Minibinder edits against a histone

Target histone sequence: MAPTEPAESETVRKRIDEGIDESAMESVLEDVHGETPHEDAAGALSAVAAEEAAEIAEQASARARRRNREITPEDVAKAAEARRKQWRMGRHYGP

Starting binder sequence: LSKKFKLKLVEAITKGAVKAGAGLPEKERRAIYAIFVGLILNIVDDDDDLEEEVEKIMKKESPEFYEIYKRQRKAMS

Here is the predicted structure of the unmutated complex.
Amino acid sequence: MAPTEPAESETVRKRIDEGIDESAMESVLEDVHGETPHEDAAGALSAVAAEEAAEIAEQASARARRRNREITPEDVAKAAEARRKQWRMGRHYGP
Amino acid sequence: LSKKFKLKLVEAITKGAVKAGAGLPEKERRAIYAIFVGLILNIVDDDDDLEEEVEKIMKKESPEFYEIYKRQRKAMS
């Protein structure tokens, strides 16, 4: 049997969600702004951060798959770098 | 993002990674850590002003997480 296939993918996403949860983001916002954040702000921040982590994981996995090998730290670093460049080029702003 | 905001995110994400990896075998834990490191690298970008503070946070929370951060950061060069 090869029972590990679906569990690993679902486990990664669940672990991302556990690590980037709404309570953690609420604490960040309170520390930064000095007061309780707006009702939906912590949820929105946690959702954006968790989705970005998931996208990094997916792009790193795709990179490794194209090279017919297991994922490496370099694959993750390159995926994260690619996503960072997309953010900067897609919305070119200073103040 | 302000430097204060970035550092608070780094701290929360590092603690989150330790939580997310808890109870996992070493291979799976390190994969989770690598993903969270990637997120942090995107947040701090190449802001040299933050580097010392970021490293202090990671060393305090998890030497293993810090090790992966250092390796991935060097891989970007």
């Amino acid at each position: 049997m090869a029972p590990t296939e679906p569990a690993e993918s679902e486990t990664v996403r669940k672990r991302i969600d556990e690590g980037i949860d709404e309570s953690a983001m609420e604490s960040v916002l309170e520390d930064v702004h000095g007061e309780t954040p707006h009702e939906d702000a912590a949820g929105a921040l946690s959702a954006v951060a968790a989705e970005e982590a998931a996208e990094i994981a997916e792009q790193a996995s795709a990179r490794a798959r194209r090279r017919n090998r297991e994922i490496t730290p370099e694959d993750v670093a390159k995926a994260a770098e690619a996503r960072r460049k997309q953010w900067r080029m897609g919305r070119h702003y200073g103040p | 993002l302000s430097k204060k905001f970035k550092l608070k995110l780094v701290e929360a994400i590092t603690k989150g990674a330790v939580k997310a990896g808890a109870g996992l075998p070493e291979k799976e834990r390190r994969a989770i850590y690598a993903i969270f490191v990637g997120l942090i690298l995107n947040i701090v970008d190449d802001d040299d002003d933050l580097e010392e503070e970021v490293e202090k946070i990671m060393k305090k929370e998890s030497p293993e997480f810090y090790e992966i951060y250092k390796r991935q950061r060097k891989a970007m060069s």

All structures and outcomes described here were computed by a model, and none was measured in an experiment.

1. The first mutant changed binder Phe5 to Val, Ile32 to Val and Ala34 to Gln. On the target, Phe5 had contacted Val28, Val32 and Leu45, Ile32 had met Val12 and Arg15, and Ala34 had touched Val76. Predicted affinity decreased sharply, and the starting sequence remained the working design. No reliable binding mode emerged, perhaps because the smaller valines covered less nonpolar surface.

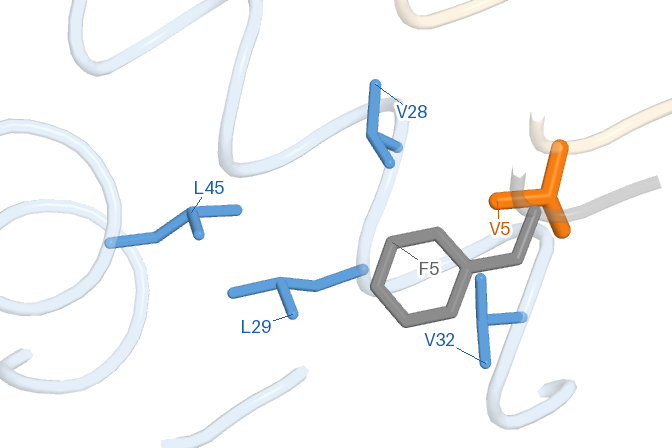
Binder Phe5 to Val, with the old side chain gray, the new one orange and target Val28, Leu29, Val32 and Leu45 blue. The close-ups each come from a single predicted structure, whose polar contacts are dashed; some don't hold up in repeat predictions, and the text doesn't count them.

2. Binder Leu9 went to Glu, Ile32 to His and Leu41 to Phe. Leu9 had rested on target Val28 and Ile32 on Val12 and Arg15, while Leu41 had grazed Arg84. The mutant underperformed badly in silico and was dropped. Its placement was uncertain, and putting polar groups against the target's valines may have been costly.

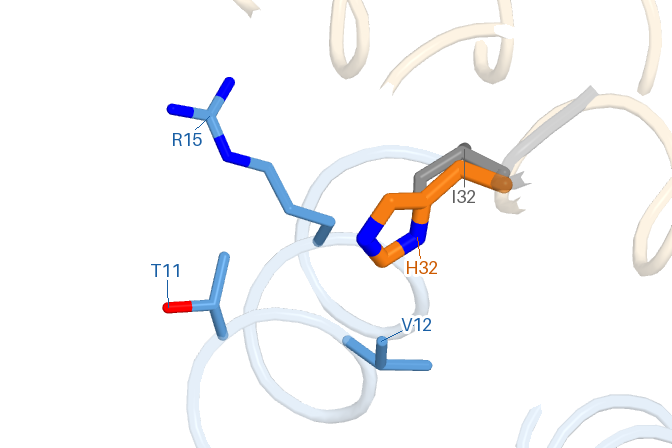
Binder Ile32 to His, overlaid on the working design's pose, with target Thr11, Val12 and Arg15.

3. The binder edits were Lys8 to Arg, Ala12 to Leu and Leu24 to Ile. Lys8 had touched target Val28 and formed a salt bridge with Asp31, Ala12 had skimmed target Gly19, Ala24, Met25 and Val28, and Leu24 had met target Arg15. By the model, this mutant was much less likely to bind, and it was discarded. No dependable complex formed, possibly because leucine needed more room than Ala12 had occupied.

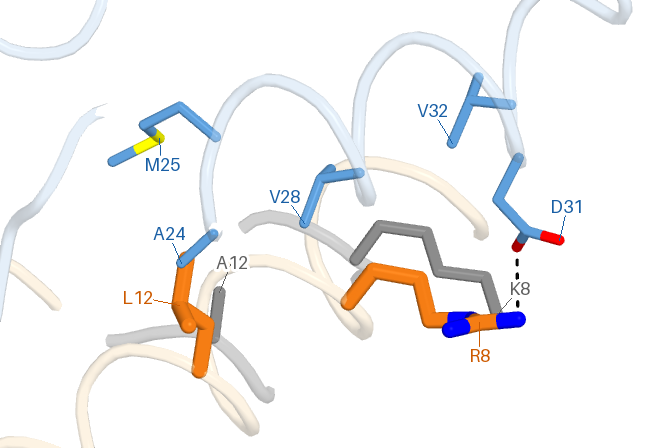
Binder Lys8 to Arg and Ala12 to Leu, near target Ala24, Met25, Val28 and Asp31.

4. This mutant took binder Phe5 to Trp, Ala22 to Leu and Phe36 to Leu. Phe5 had covered target Val28, Val32 and Leu45, the Ala22 backbone had hydrogen-bonded to target Arg15, and Phe36 had lain against target Ile16, Gly19 and Ile20. Predicted affinity decreased, so the working design stood. The backbone bond survived, but Trp5 lost target Leu45 and Leu36 kept only Ile16, suggesting a poorer fit at both nonpolar patches.

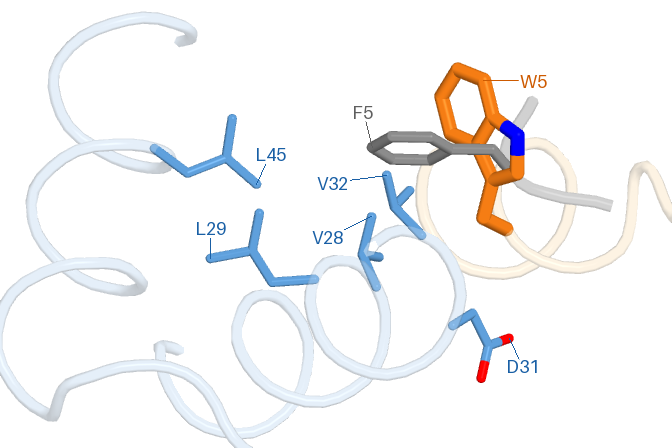
Binder Phe5 to Trp, beside target Val28, Leu29, Val32 and Leu45.

5. Binder Lys8 changed to Arg, Leu9 to Arg and Glu28 to Pro. Lys8 and Leu9 had shared target Val28, with Lys8 also pairing with Asp31, while Glu28 had no lasting partner. The mutant underperformed by a wide margin in silico and was set aside. The model could not place it reliably. A charge in the nonpolar patch or a proline in helix 2 could each have contributed.

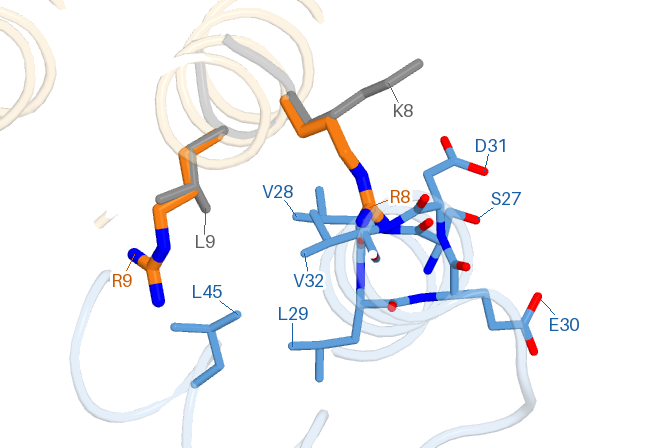
Binder Lys8 to Arg and Leu9 to Arg, overlaid on the working design's pose, with target Val28, Asp31 and Leu45.

6. Binder Lys8 to Arg was combined with Lys27 to Phe and Glu28 to Thr. The lysines had formed salt bridges with target Asp31 and Glu70, respectively, and Glu28 had made no stable contact. Binding became less likely, by the model, and the edits were not kept. Arg8 preserved the lysine's contacts and Thr28 stayed free. Phe27 touched target Glu70 without pairing with its charge, and binder Asp45 lost its bridge to target Arg84, so weaker charge pairing was a plausible cause.

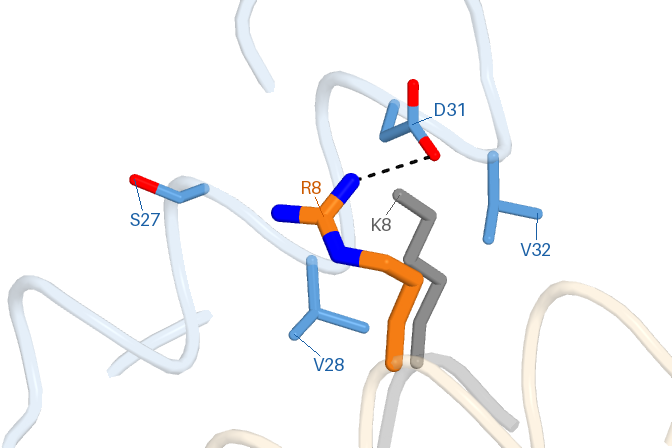
Binder Lys8 to Arg, with target Ser27, Val28, Asp31 and Val32.

7. Next came binder Phe5 to Trp, Glu28 to Arg and Ala75 to Asp. Phe5 had sat on target Val28, Val32 and Leu45, Glu28 had lacked a regular partner, and Ala75 had brushed target Ala77. Predicted affinity decreased greatly, leaving the working design unchanged. Trp5 reached target Leu29 and His33 but left Leu45, Arg28 only grazed target Glu8, and Asp75 held no contact. Binder Lys8 and Ile32 also slipped off target Val28 and Arg15, which suggested looser packing.

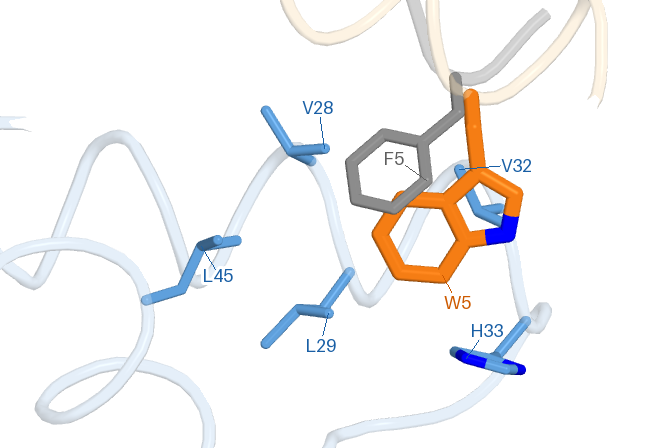
Binder Phe5 to Trp, among target Val28, Leu29, Val32, His33 and Leu45.

8. Binder Lys8 went to Leu, Phe36 to Val and Leu39 to Ile. Their target partners had been Val28 and Asp31 for Lys8, Ile16, Gly19 and Ile20 for Phe36, and Glu52 for Leu39. In silico the mutant underperformed severely, and it was dropped. It had no convincing bound arrangement. Leucine could not form the salt bridge, and valine was probably too short to replace the ring.

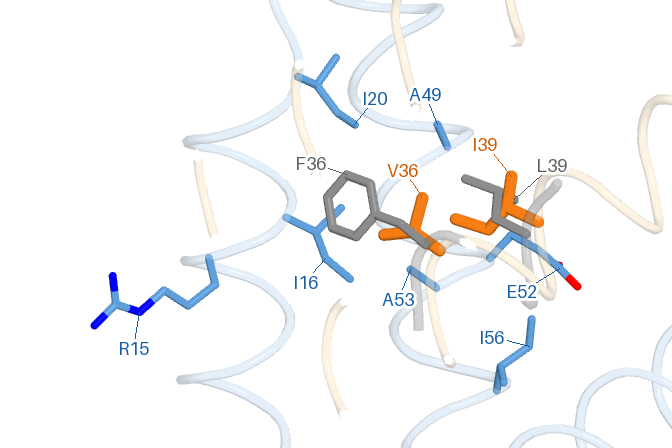
Binder Leu39 to Ile and Phe36 to Val, near target Ile16, Ile20, Glu52 and Ala53.

9. The edits took binder Phe5 to Tyr, Ile35 to Thr and Asn42 to Glu. Phe5 had occupied the patch around target Val28, and Ile35 had covered target Ala53 and Ala57. Asn42 had touched target Arg84 and hydrogen-bonded to the Ala80 backbone. The model made this mutant far less likely to bind, and it was not retained. Its position was unresolved, though new hydroxyls on nonpolar surfaces may have hurt.

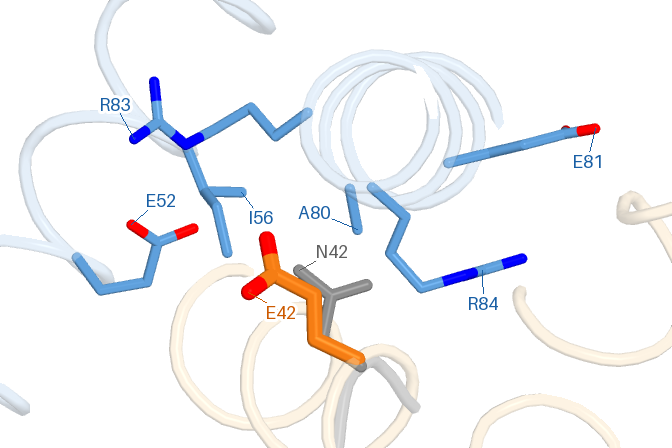
Binder Asn42 to Glu, with target Glu52, Ala80 and Arg84.

10. Binder Lys27 changed to Glu, Ala34 to Thr and Asn42 to Asp. On the target, Lys27 had paired with Glu70, Ala34 had touched Val76, and Asn42 had engaged Ala80 and Arg84. A large decrease in predicted affinity ruled the mutant out. Thr34 kept its contact, but Glu27 lost the salt bridge. Asp42 bridged to target Arg84, yet gave up the Ala80 hydrogen bond and lay near target Glu52, so repulsion and lost bonds probably outweighed the new pair.

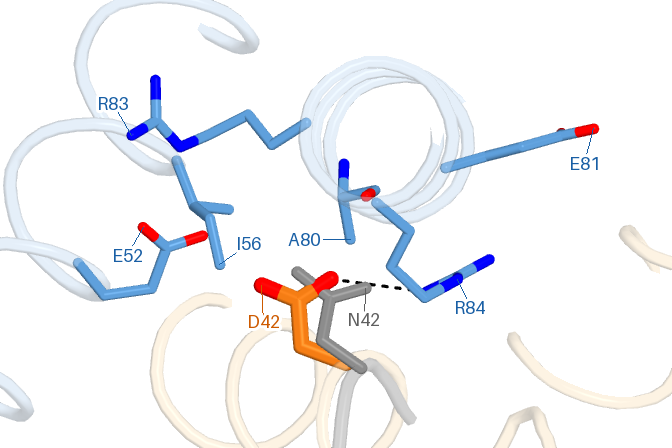
Binder Asn42 to Asp, with target Glu52, Ala80 and Arg84.

11. This mutant carried binder Leu9 to Ile, Leu24 to Asp and Gln72 to Leu. Leu9 had met target Val28, Leu24 target Arg15, and Gln72 target Pro73 and Val76. It underperformed in silico and was left behind. Ile9 shifted to target Met25, Asp24 formed a salt bridge with Arg15, and Leu72 kept the old partners. Despite gains elsewhere, binder Lys19 lost its bridge to target Asp21 and binder Ala22 its bond to Arg15. These mixed changes did not clearly explain the result.

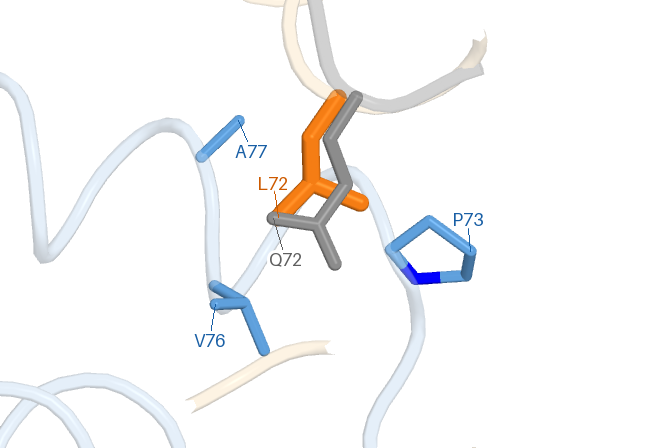
Binder Gln72 to Leu, beside target Pro73, Val76 and Ala77.

12. Binder Ala31 went to Thr, Ala34 to Ser and Phe36 to Met. Ala31 had made no lasting contact, Ala34 had touched target Val76, and Phe36 had covered target Ile16, Gly19 and Ile20. Predicted affinity increased, and all three edits entered the working design. Thr31 reached target Ile71, Ser34 kept Val76, and Met36 held Ile16 and Ile20. Binder Ile32 and Ile35 also gained target Ile16, although the Lys19 salt bridge was lost. Flexible methionine may have let helix 2 settle closer, but no edit was tested alone.

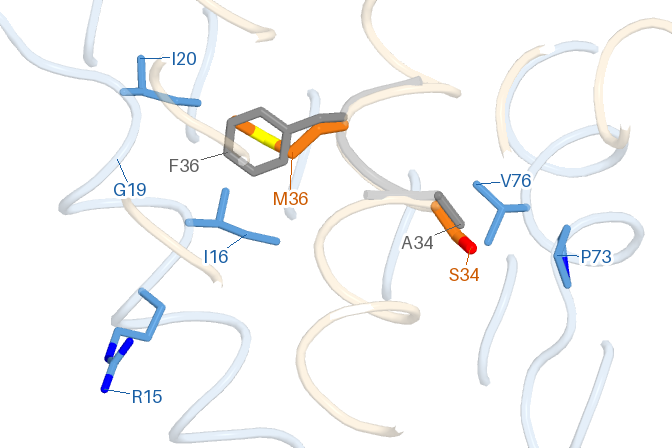
Binder Phe36 to Met and Ala34 to Ser, near target Ile16, Gly19, Ile20 and Val76.

13. The binder edits were Phe5 to Val, Gly21 to Phe and Ile35 to Met. In the new working design, Phe5 had contacted target Val28, Leu29, Val32 and Leu45, Gly21 had grazed target Arg15, and Ile35 had met target Ile16, Ala53 and Ala57. Binding was much less likely, by the model, and the mutant was discarded. No trustworthy pose emerged. As in mutant 1, losing the Phe5 ring was one possible cause.

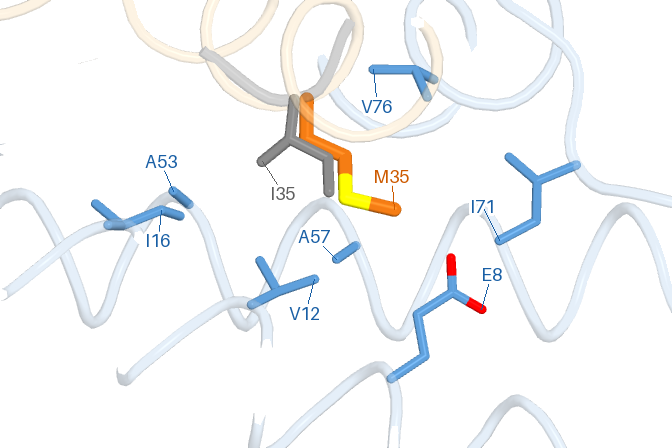
Binder Ile35 to Met, among target Ile16, Ala53, Ala57 and Val76.

14. Binder Phe5 changed to Met, Lys8 to Arg and Gly16 to Ser. Phe5 had filled the patch around target Val28, Lys8 had bridged to target Asp31, and Gly16 had lightly met target Gly19. The mutant underperformed heavily in silico and was not kept. Its binding mode was uncertain. Since Arg8 had preserved its contacts in mutant 6, the lost ring or crowding by serine seemed likelier causes.

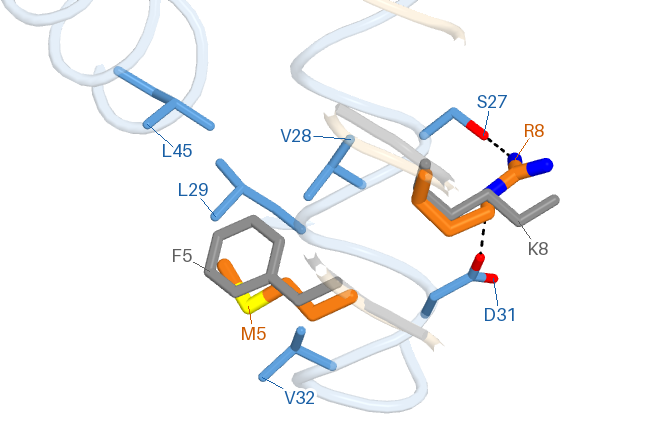
Binder Phe5 to Met and Lys8 to Arg, with target Val28, Asp31, Val32 and Leu45.

15. This mutant took binder Lys27 to Tyr, Asn42 to Asp and Asp46 to Tyr. Lys27 had paired with target Glu70, Asn42 had engaged target Ala80 and Arg84, and Asp46 had no consistent partner. Predicted affinity decreased steeply, so the working design stood. The model found no secure placement, plausibly because the edits disturbed the same polar contacts as in mutant 10.

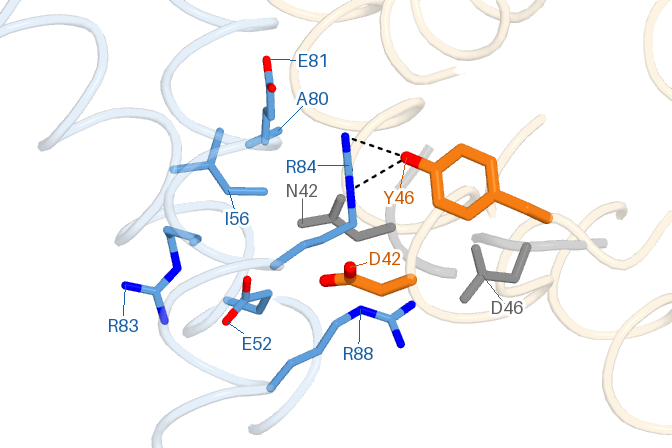
Binder Asn42 to Asp and Asp46 to Tyr, near target Glu52, Ala80, Arg84 and Arg88.

16. Binder Ile32 went to Thr, Ile35 to Thr and Met76 to Leu. Between them, the isoleucines had covered target Val12, Arg15, Ile16, Ala53 and Ala57, while Met76 had touched target Ala77 and Glu81. The mutant was far less likely to bind, by the model, and was dropped. No reliable complex resulted, perhaps because threonine was too small and polar for this largely nonpolar surface.

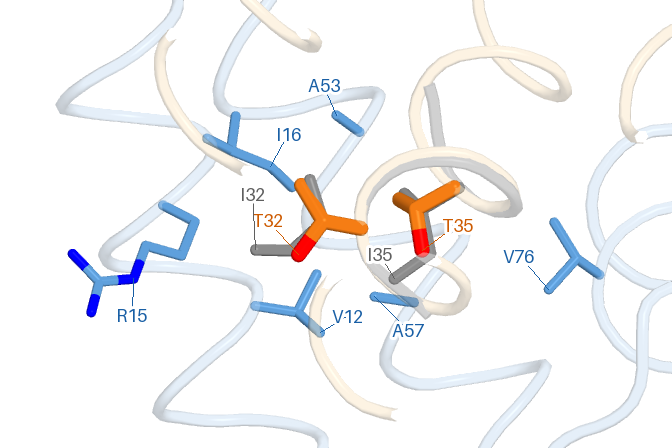
Binder Ile35 to Thr and Ile32 to Thr, with target Val12, Arg15, Ile16, Ala53 and Ala57.

17. The binder edits were Lys4 to Arg, Ile32 to Phe and Ala75 to Leu. Lys4 had hydrogen-bonded to the backbone of target Asp31, Ile32 had met target Val12, Arg15 and Ile16, and Ala75 had touched target Glu74. The mutant outperformed the working design in silico and replaced it. Arg4 kept the bond, Phe32 lay against target Arg15 and Ile16, and Leu75 spanned target Pro73, Glu74 and Ala77. Binder Leu9 gained target Leu45, while binder Ala22 lost its bond to Arg15. Broader nonpolar packing probably helped, though the edits' shares could not be separated.

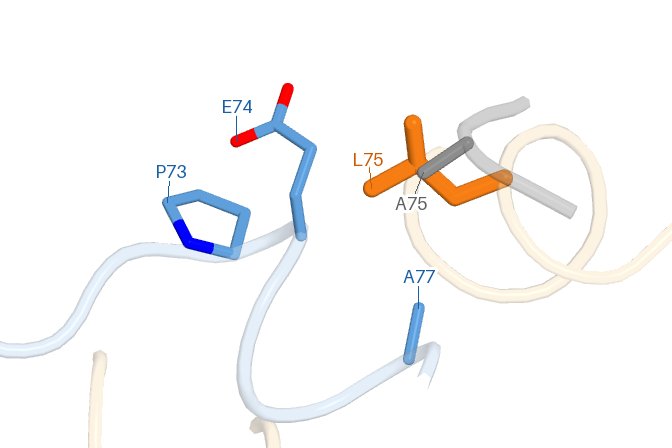
Binder Ala75 to Leu, beside target Pro73, Glu74 and Ala77.

Mutant 17 was the best design overall, with predicted affinity far above that of the start. It carried Lys4 to Arg, Ala31 to Thr, Ile32 to Phe, Ala34 to Ser, Phe36 to Met and Ala75 to Leu.

Final binder sequence: LSKRFKLKLVEAITKGAVKAGAGLPEKERRTFYSIMVGLILNIVDDDDDLEEEVEKIMKKESPEFYEIYKRQRKLMS

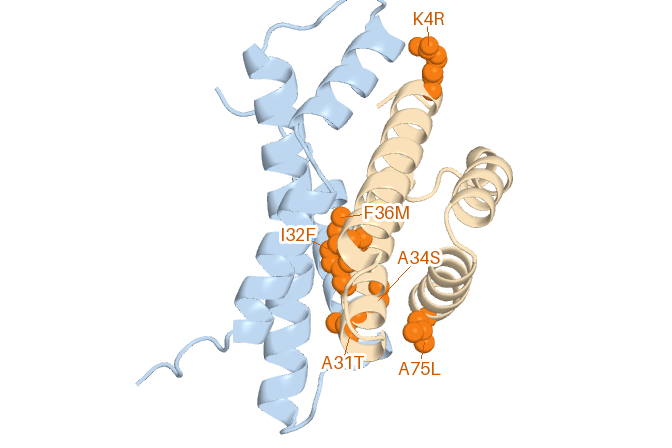
The whole final complex, with the target pale blue, the binder pale orange and side chains that differ from the start as orange spheres.

The predictions favored a broad nonpolar interface supported by matched polar contacts, although every preference was inferred from grouped edits. In binder helix 1, they favored Phe5 and Leu9 against the patch around target Val28 and Leu45. In helix 2, they favored a large hydrophobe at 32 against target Arg15 and Ile16, isoleucine at 35 against Ala53, Ala57 and Val76, methionine at 36 against Ile20, and leucine at 39 against Ala49, Glu52 and Ala53. The binder's small Thr31 and Ser34 suited target Ile71 and Val76, and its Leu75 and Met76 covered the surface around target Ala77.

The favored polar contacts were positive side chains at binder 8 and 27 for target Asp31 and Glu70, neutral Asn42 for the target Ala80 backbone, and Asp45 and Asp46 facing the target's Arg84 and Arg88 patch. The predictions went against mutants that replaced binder Phe5 or Ile35, put polar side chains at 9 or 32, shortened 36 to leucine or valine, removed the positive charge at 27, or placed an acid at 42 near target Glu52.